The target was Maestro heat-like repeat family member 5 from Pipridae, possibly a single domain of it: MLAELLQFVVGRDEKRMRKEVWRALVPLLFRMSDQVPSVAKASREALLAAAELLKWKTLKHLLQRERLWELGACLLQNSRSRAEDFIHQSLPYLQDPQANVRLAAVRFIGLITRRLREQTTESQADILSALQPLEKDWDISVSSLAARTTSILRSPCVQQRPRGLLRALRCCWP

The starting design was an 82-residue minibinder with three helices: MDEEEREEAEEIKDFMFSLMDGFLDPPLNDADFIIALAVLLKFARLSKLKKKFPGDEKIKKELEKAAKELEKAAKKVLKKRR

Modelled complex:
């Protein structure tokens, strides 16, 4: 009885549900790194359910095979137009009390800026500003990755060719 | 459908969406909120399966179980917010 009422009510807001599922992907990705095992497990299970709701076979496959390293790249492959949104969702997690979560956020931001740099140019100043304090993070993994990420973002290699000849300098971003 | 039950279901729905909205403003760092979200997504998935296979008794039982889990998880989080 309660299940049927909830199913009916939730079904009337299916468009809202899909929007919220999309908004949950990045937070859940980061909470898979939560130090509390039950939270990490719940986050992985939630992300798997989200993949099925979105009919996202590649994401589902990676989660089932526990290829968690590749989840960030998978999110970007089908979501190029969401790069700015993903950045804005990620920035608050740079201040999370848990180093594991901060590291996950720095890693994902770094991945976005390496693979979708042209789609995130409007956020570059915000990214650099948010990463700067983390260069002095007490966790060495966080501070090291933040420093590397800011160094890559400040690279002028994209600016070397104002001409639109497609010769993008491959040596600037591997 | 009993109007009281419908109002309760609407309140749970409104809470679930506001939980997801609040998910982003402060970074989610509370285990009860994460668990509530996981149960919500599990319920949503089972709801779609129920629509696809309406006569399947196993799916019906799993959906009913997930609904009780969701009610419990939502009430726990709502209690903390008061």
């Amino acid at each position: 009885m309660l299940a049927e009422l909830l199913q009916f009510v939730v079904g009337r807001d299916e468009k809202r549900m899909r929007k919220e599922v999309w908004r949950a992907l990045v937070p859940l990705l980061f909470r898979m790194s939560d130090q509390v095992p039950s939270v990490a497990k719940a986050s992985r299970e939630a992300l798997l359910a989200a993949a099925e709701l979105l009919k996202w076979k590649t994401l589902k496959h990676l989660l089932q095979r526990e290829r968690l390293w590749e989840l960030g790249a998978c999110l970007l492959q089908n979501s190029r137009s969401r790069a700015e949104d993903f950045i804005h969702q990620s920035l608050p997690y740079l201040q999370d009390p848990q180093a594991n979560v901060r590291l996950a956020a720095v890693r994902f931001i770094g991945l976005i800026t390496r693979r979708l740099r042209e789609q995130t140019t409007e956020s570059q100043a915000d990214i650099l500003s948010a990463l700067q304090p983390l260069e002095k993070d007490w966790d060495i993994s966080v501070s090291s990755l933040a420093a590397r990420t800011t160094s890559i973002l400040r690279s002028p290699c994209v600016q070397q060719r104002p001409r639109g000849l497609l010769r993008a300098l491959r040596c600037c971003w591997p | 459908m009993d109007e009281e039950e419908r109002e309760e279901a609407e309140e749970i729905k409104d809470f679930m969406f506001s939980l997801m909205d609040g998910f982003l403003d402060p970074p989610l760092n509370d285990a009860d909120f994460i668990i509530a979200l996981a149960v919500l997504l599990k319920f949503a998935r089972l709801s779609k399966l129920k629509k696809k296979f309406p006569g399947d008794e196993k799916i019906k039982k799993e959906l009913e179980k997930a609904a009780k889990e969701l009610e419990k998880a939502a009430k726990k989080v709502l209690k903390k917010r008061r």

The site was largely helical. The target offered nonpolar side chains such as Leu2, Leu6, Met17, Val39 and Ala46, charged ones such as Arg16, Glu20 and Arg31, and Tyr93 at one edge. All structures and binding effects here were computed, and none was measured. Each candidate was made from the incumbent, the best design so far, and compared with it.

## Candidate 1: Asn29Ser

The binder's loop residue Asn29 only grazed target Arg31. With serine there, predicted affinity was essentially unchanged, and the incumbent stayed. Ser29 brushed target Arg31 and Asp96, so neither small polar residue seemed to contribute much.

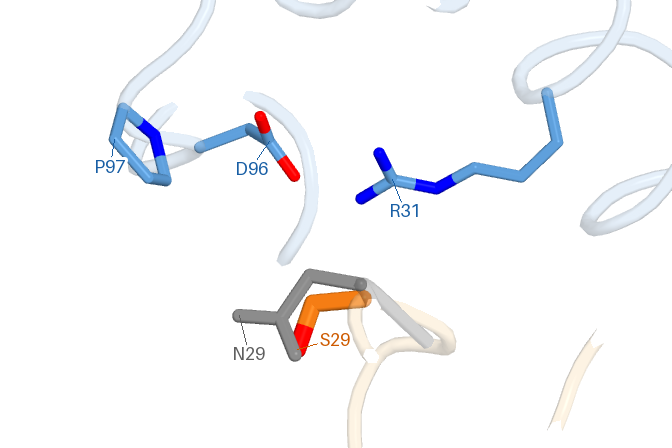
Asn29Ser near target Arg31, Asp96 and Pro97, with the old side chain gray, the new one orange and target residues blue. Throughout, dashed lines are the polar contacts of just the one model drawn; the text goes by what most predictions agree on, which may be fewer bonds.

## Candidate 2: Ala9Tyr/Phe17Gln/Ala38Ser

Binder Ala9 rested on target Leu5, Phe17 on target Asp13, Arg16 and Met17, and Ala38 on target Ala46. The candidate performed comparably in silico and was not kept. Tyr9 and Gln17 made only glancing contacts, while Ser38 still met target Ala46. New packing elsewhere, including binder Met16 on target Val9, may have offset the losses.

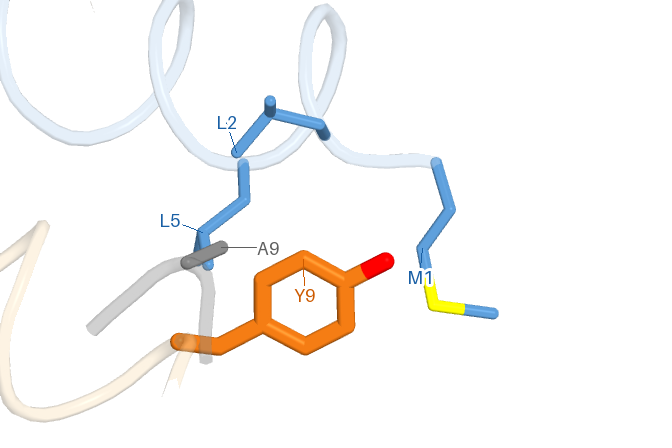
Ala9Tyr near target Met1, Leu2 and Leu5, with the old binder overlaid on the new pose.

## Candidate 3: Glu10Met/Leu24Ala/Ser47Gly

Binder Glu10 skimmed target Val9, Leu24 lay against target Arg23 and Pro27, and Ser47 made a backbone hydrogen bond with target Gln7. Predicted binding held level, leaving the incumbent in place. Met10 and Ala24 found no stable partners, and Gly47 made little contact. The binder shifted, however, and its Ile12 and Met16 gained packing that perhaps compensated.

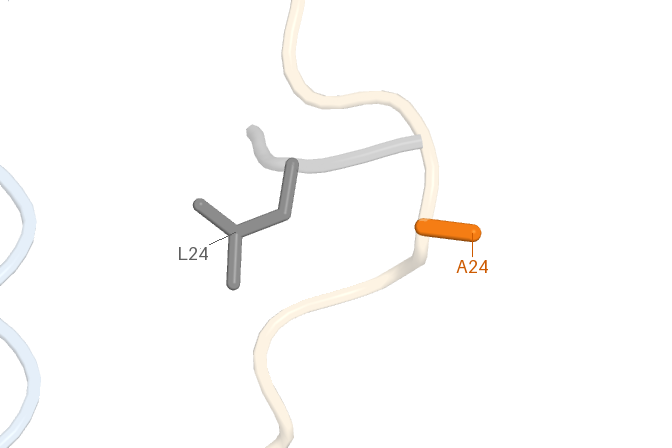
Leu24Ala, with the old binder overlaid on the new pose and no target residue close enough to draw.

## Candidate 4: Ala9Val/Leu41Gln

Binder Ala9 sat on target Leu5, and Leu41 on target Ala46. The pair was predicted to weaken binding and was dropped. Val9 kept its contact, but Gln41 hovered among target Val21, Ala24, Leu28, Ala46, Ala49 and Ala50 without packing firmly. A polar amide in those nonpolar surroundings was the likelier cause, though it was not tested alone.

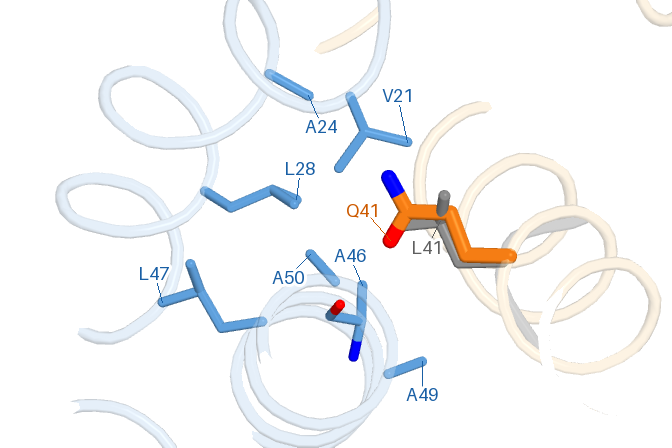
Leu41Gln among target Val21, Ala24, Leu28, Ala46, Ala49 and Ala50.

## Candidate 5: Asp21Glu/Lys50Leu/Lys51Ala

Binder Asp21 formed salt bridges with target Arg16 and Arg23, Lys50 leaned on target Gln7, and Lys51 grazed target Gln7 and Glu14. Predicted affinity rose, making this the new incumbent.

The binder moved, bringing its Met16 and Phe17 onto target Phe8. Ala51 packed against target Val10 and Leu50 brushed target Leu6, while Glu21 lacked the salt bridges and remained near the like-charged target Glu20. Removing two lysines plausibly suited the nonpolar face of the target's first helix, but no single replacement could be credited.

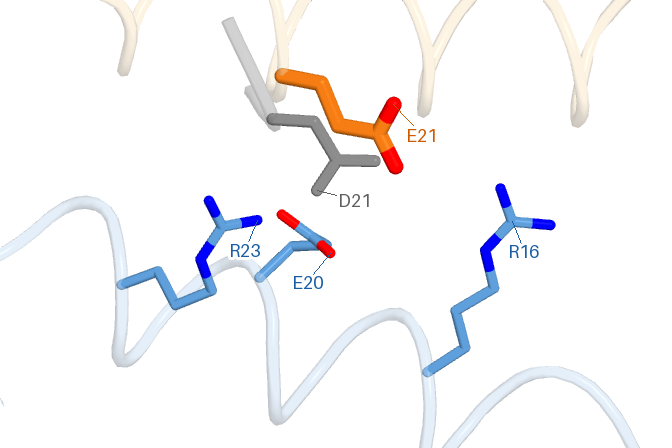
Asp21Glu beside target Arg16, Glu20 and Arg23.

## Candidate 6: Arg6Lys/Lys13Asn

Binder Arg6 had no lasting contact. Lys13 lay on target Phe8 and formed a salt bridge with target Asp13, close to the positive target Arg12. The candidate was predicted to bind about equally well and was set aside. Lys6 stayed unengaged, while in a shifted pose Asn13 met target Val9 and hydrogen-bonded to target Asp13. Losing a repulsion may have balanced losing the salt bridge.

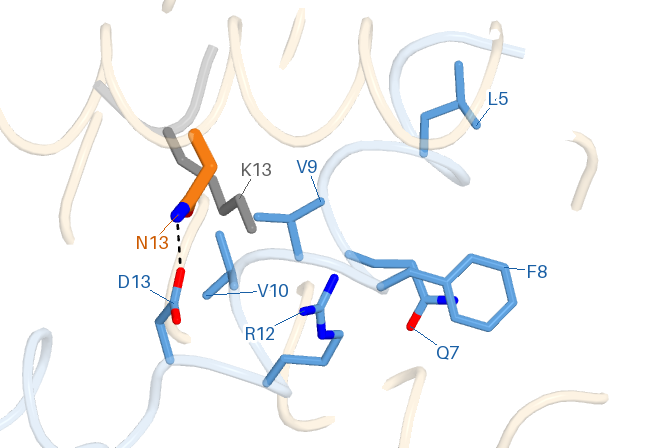
Lys13Asn near target Phe8, Val9, Arg12 and Asp13.

## Candidate 7: Ile34Met

Ile34, in the binder's second helix, nestled against target Arg31, Val39 and Ala42. Methionine underperformed in silico and was discarded. It retained the first two contacts but lost target Ala42, suggesting that compact, branched isoleucine fitted better than a long, flexible chain.

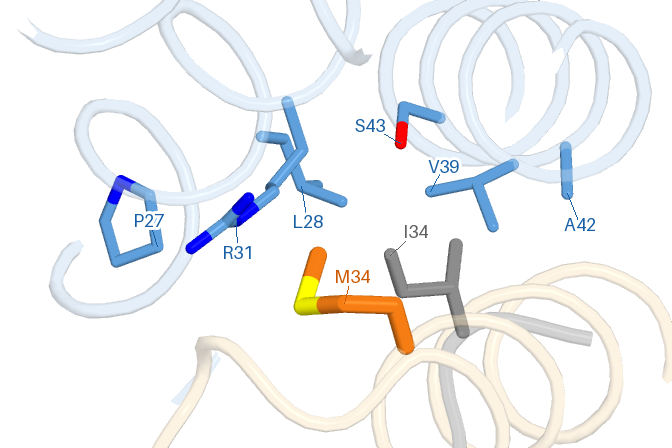
Ile34Met beside target Arg31, Val39 and Ala42.

## Candidate 8: Phe23Leu

Binder Phe23 had initially touched target Ala24 and Pro27, but had no steady partner in the incumbent. The replacement was predicted to strengthen binding and was carried forward. Leu23 packed on target Ala24, perhaps because the smaller side chain settled more easily against that helix.

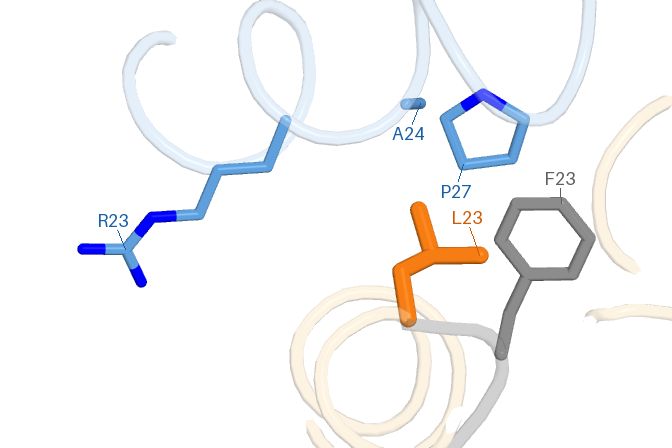
Phe23Leu near target Arg23, Ala24 and Pro27, with the old binder overlaid on the new pose.

## Candidate 9: Met20Arg

Met20, in the binder's first helix, lay against target Glu20 and Val21. Predicted affinity fell sharply, so methionine stayed. Arg20 did not pair with the target glutamate, ending up against target Phe8 and the like-charged Arg16. The pose shifted, and binder Lys13 lost its salt bridge. Charge repulsion and lost nonpolar packing probably both contributed.

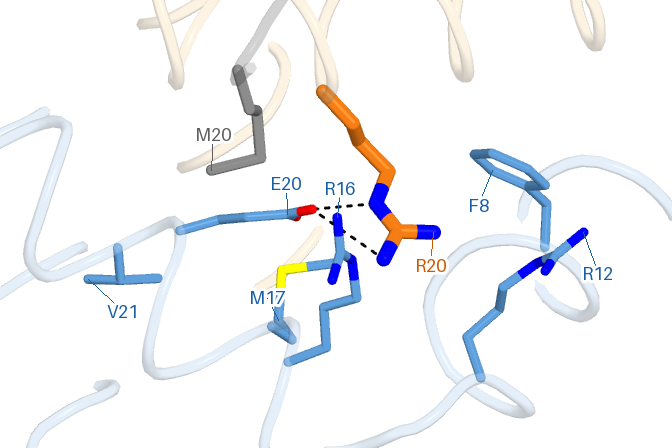
Met20Arg among target Phe8, Arg16, Glu20 and Val21.

## Candidate 10: Leu28Ala/Phe43Leu

The binder's loop residue Leu28 packed on target Pro27 and Tyr93, with backbone hydrogen bonds to target Arg31 and Tyr93. Binder Phe43 touched target Leu2. This candidate was predicted to bind worse and was not adopted. In a shifted pose, Ala28 lay by target Pro92 and Tyr93 but kept only the Arg31 hydrogen bond, and Leu43 merely skimmed target Leu5 and Val9. Shrinking either side chain could have loosened the fit.

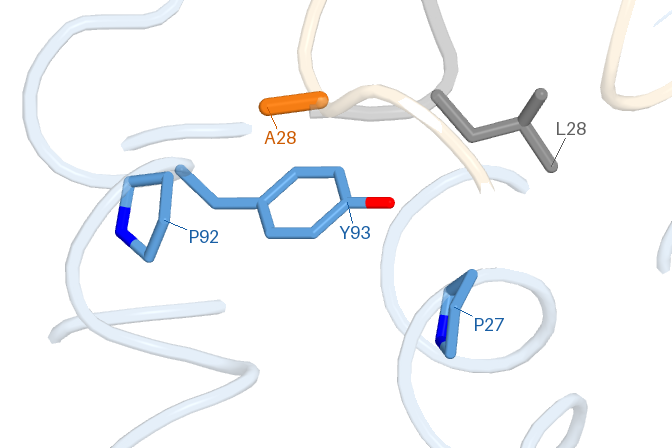
Leu28Ala near target Pro27, Pro92 and Tyr93.

## Candidate 11: Ala9Ser/Leu63Phe

Binder Ala9 made slight contact with target Met1 and Leu5, and Leu63, in the third helix, rested on target Leu2. The candidate outperformed the incumbent in silico and took its place. Ser9 met target Glu4, while Phe63 stayed on target Leu2. A polar neighbour for the glutamate or broader cover for the leucine could have helped, but the two were not separated.

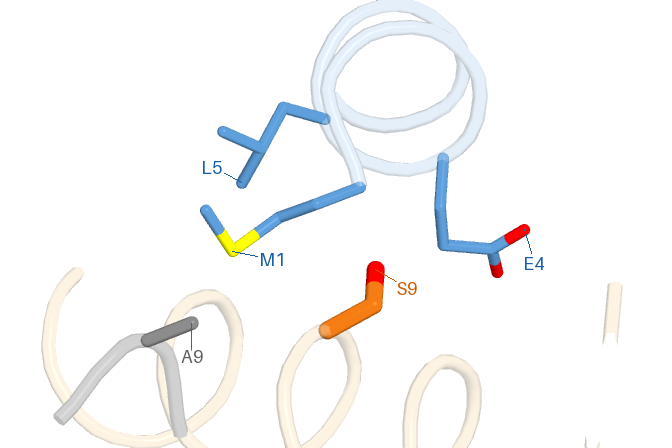
Ala9Ser near target Met1, Glu4 and Leu5, with the old binder overlaid on the new pose.

## Candidate 12: Glu10Lys/Leu28Gln

Binder Glu10 formed a salt bridge with target Arg12. Binder Leu28 packed on target Pro27 and made backbone hydrogen bonds to target Arg31 and Tyr93. Predicted affinity fell, and the incumbent remained. Lys10 had no stable contact, and Gln28 only brushed target Arg31. Either the charge reversal or the loss of a nonpolar loop anchor could have been responsible.

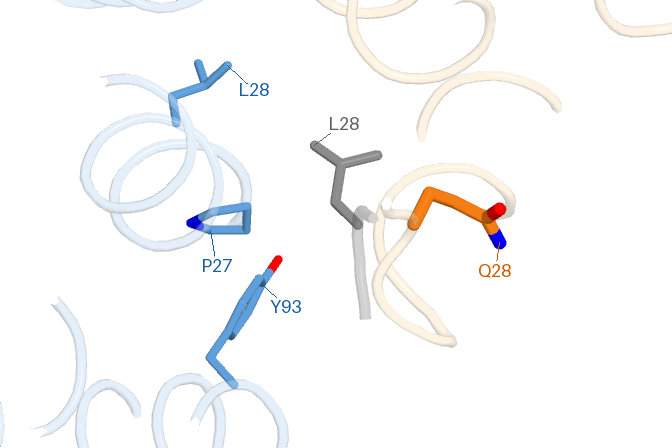
Leu28Gln near target Pro27, Leu28 and Tyr93.

## Candidate 13: Ile34Gln/Ala38Val/Leu41Val

Along the binder's second helix, Ile34 met target Arg31 and Val39, Ala38 met target Ala42 and Ala46, and Leu41 met target Ala46. The combination was predicted to weaken binding greatly and was rejected. No reliable pose emerged, so new contacts could not be read. Adding polarity at 34, bulk at 38 and a shorter chain at 41 may together have spoiled a close fit.

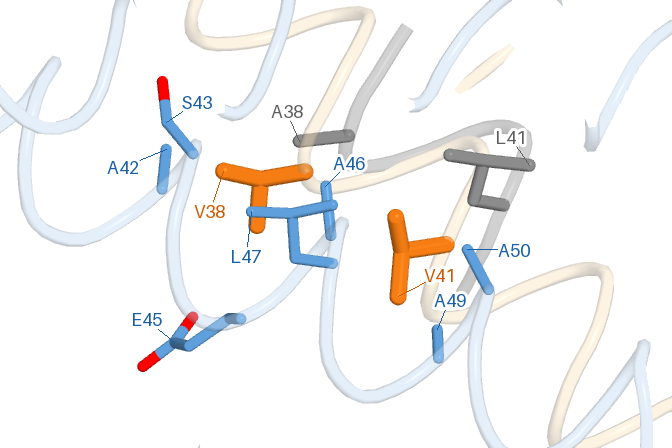
Ala38Val and Leu41Val near target Ala42, Ala46 and Ala49, with the variant overlaid on the earlier design's pose.

## Candidate 14: Glu10Arg/Pro27Glu/Asn29Asp

Binder Glu10 paired with target Arg12, Pro27 rested on target Pro92 and Tyr93, and Asn29 grazed target Arg31 and Asp96. The candidate was predicted to bind far worse and was discarded. Asp29 gained a salt bridge with target Arg31, but Arg10 and Glu27 had no steady partners, and binder Leu28 lost its packing and both backbone hydrogen bonds. Removing the rigid proline may have unsettled the loop, compounding the charge reversal at 10.

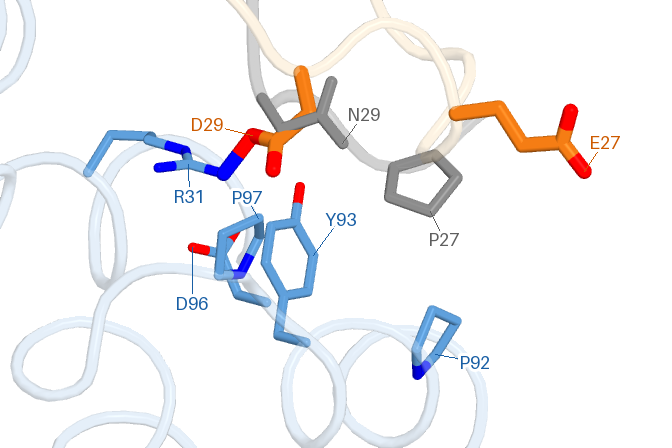
Pro27Glu and Asn29Asp near target Arg31, Pro92, Tyr93 and Asp96.

## Candidate 15: Leu41Ile

Binder Leu41 sat against target Ala46. Isoleucine left predicted affinity about where it was, so leucine was retained. Ile41 packed on target Ala49 and Ala50 instead, suggesting that this patch accepted either similarly sized hydrophobic residue.

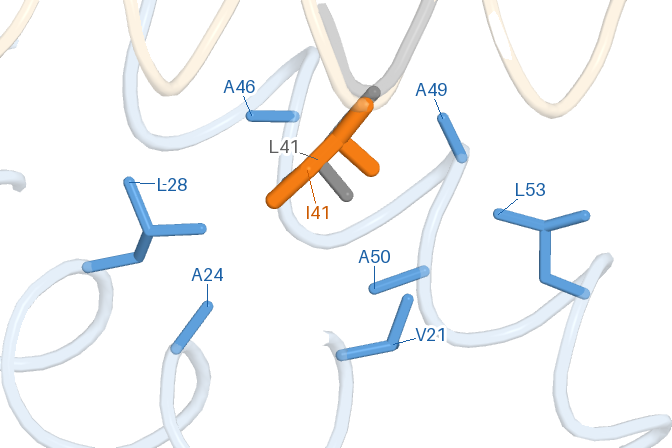
Leu41Ile near target Ala46, Ala49 and Ala50.

## What the target favored

The overall best was candidate 11, carrying Ala9Ser/Asp21Glu/Phe23Leu/Lys50Leu/Lys51Ala/Leu63Phe. It was predicted to bind far better than the start, with a confidently modelled interface.

Its sequence was: MDEEEREESEEIKDFMFSLMEGLLDPPLNDADFIIALAVLLKFARLSKLLAKFPGDEKIKKEFEKAAKELEKAAKKVLKKRR

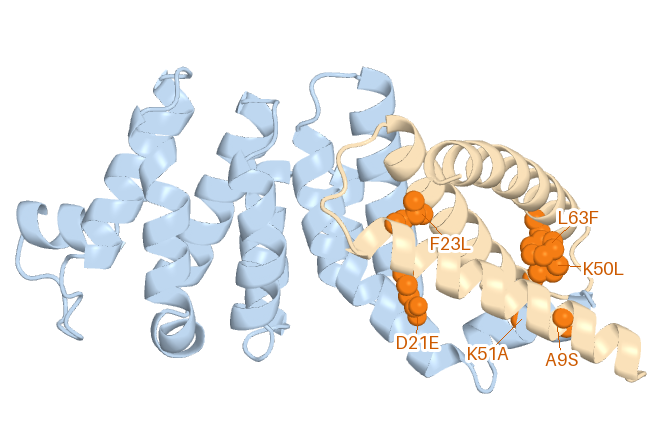
The final complex, with the target pale blue, the binder pale orange and side chains that differ from the start as orange spheres.

The predictions favored a largely nonpolar interface. Single replacements supported binder Met20 against target Met17, Glu20 and Val21, branched Ile34 against target Arg31 and Val39, and leucine or isoleucine at 41. They also preferred leucine to phenylalanine at 23, although its contact did not persist in the final model.

Evidence from combined replacements was less direct. It favored a small residue at binder position 38, Pro27 and Leu28 holding the loop near target Tyr93, and nonpolar Leu50, Ala51 and Phe63 covering target Leu2, Leu6 and Val10. It also favored an acidic residue at 10 opposite target Arg12, where the final pose placed a salt bridge.

The predictions argued most directly against arginine at binder position 20 and methionine at 34. More tentatively, they discouraged positive charge at 10, polar residues at 28, 34 and 41, and giving up the loop proline.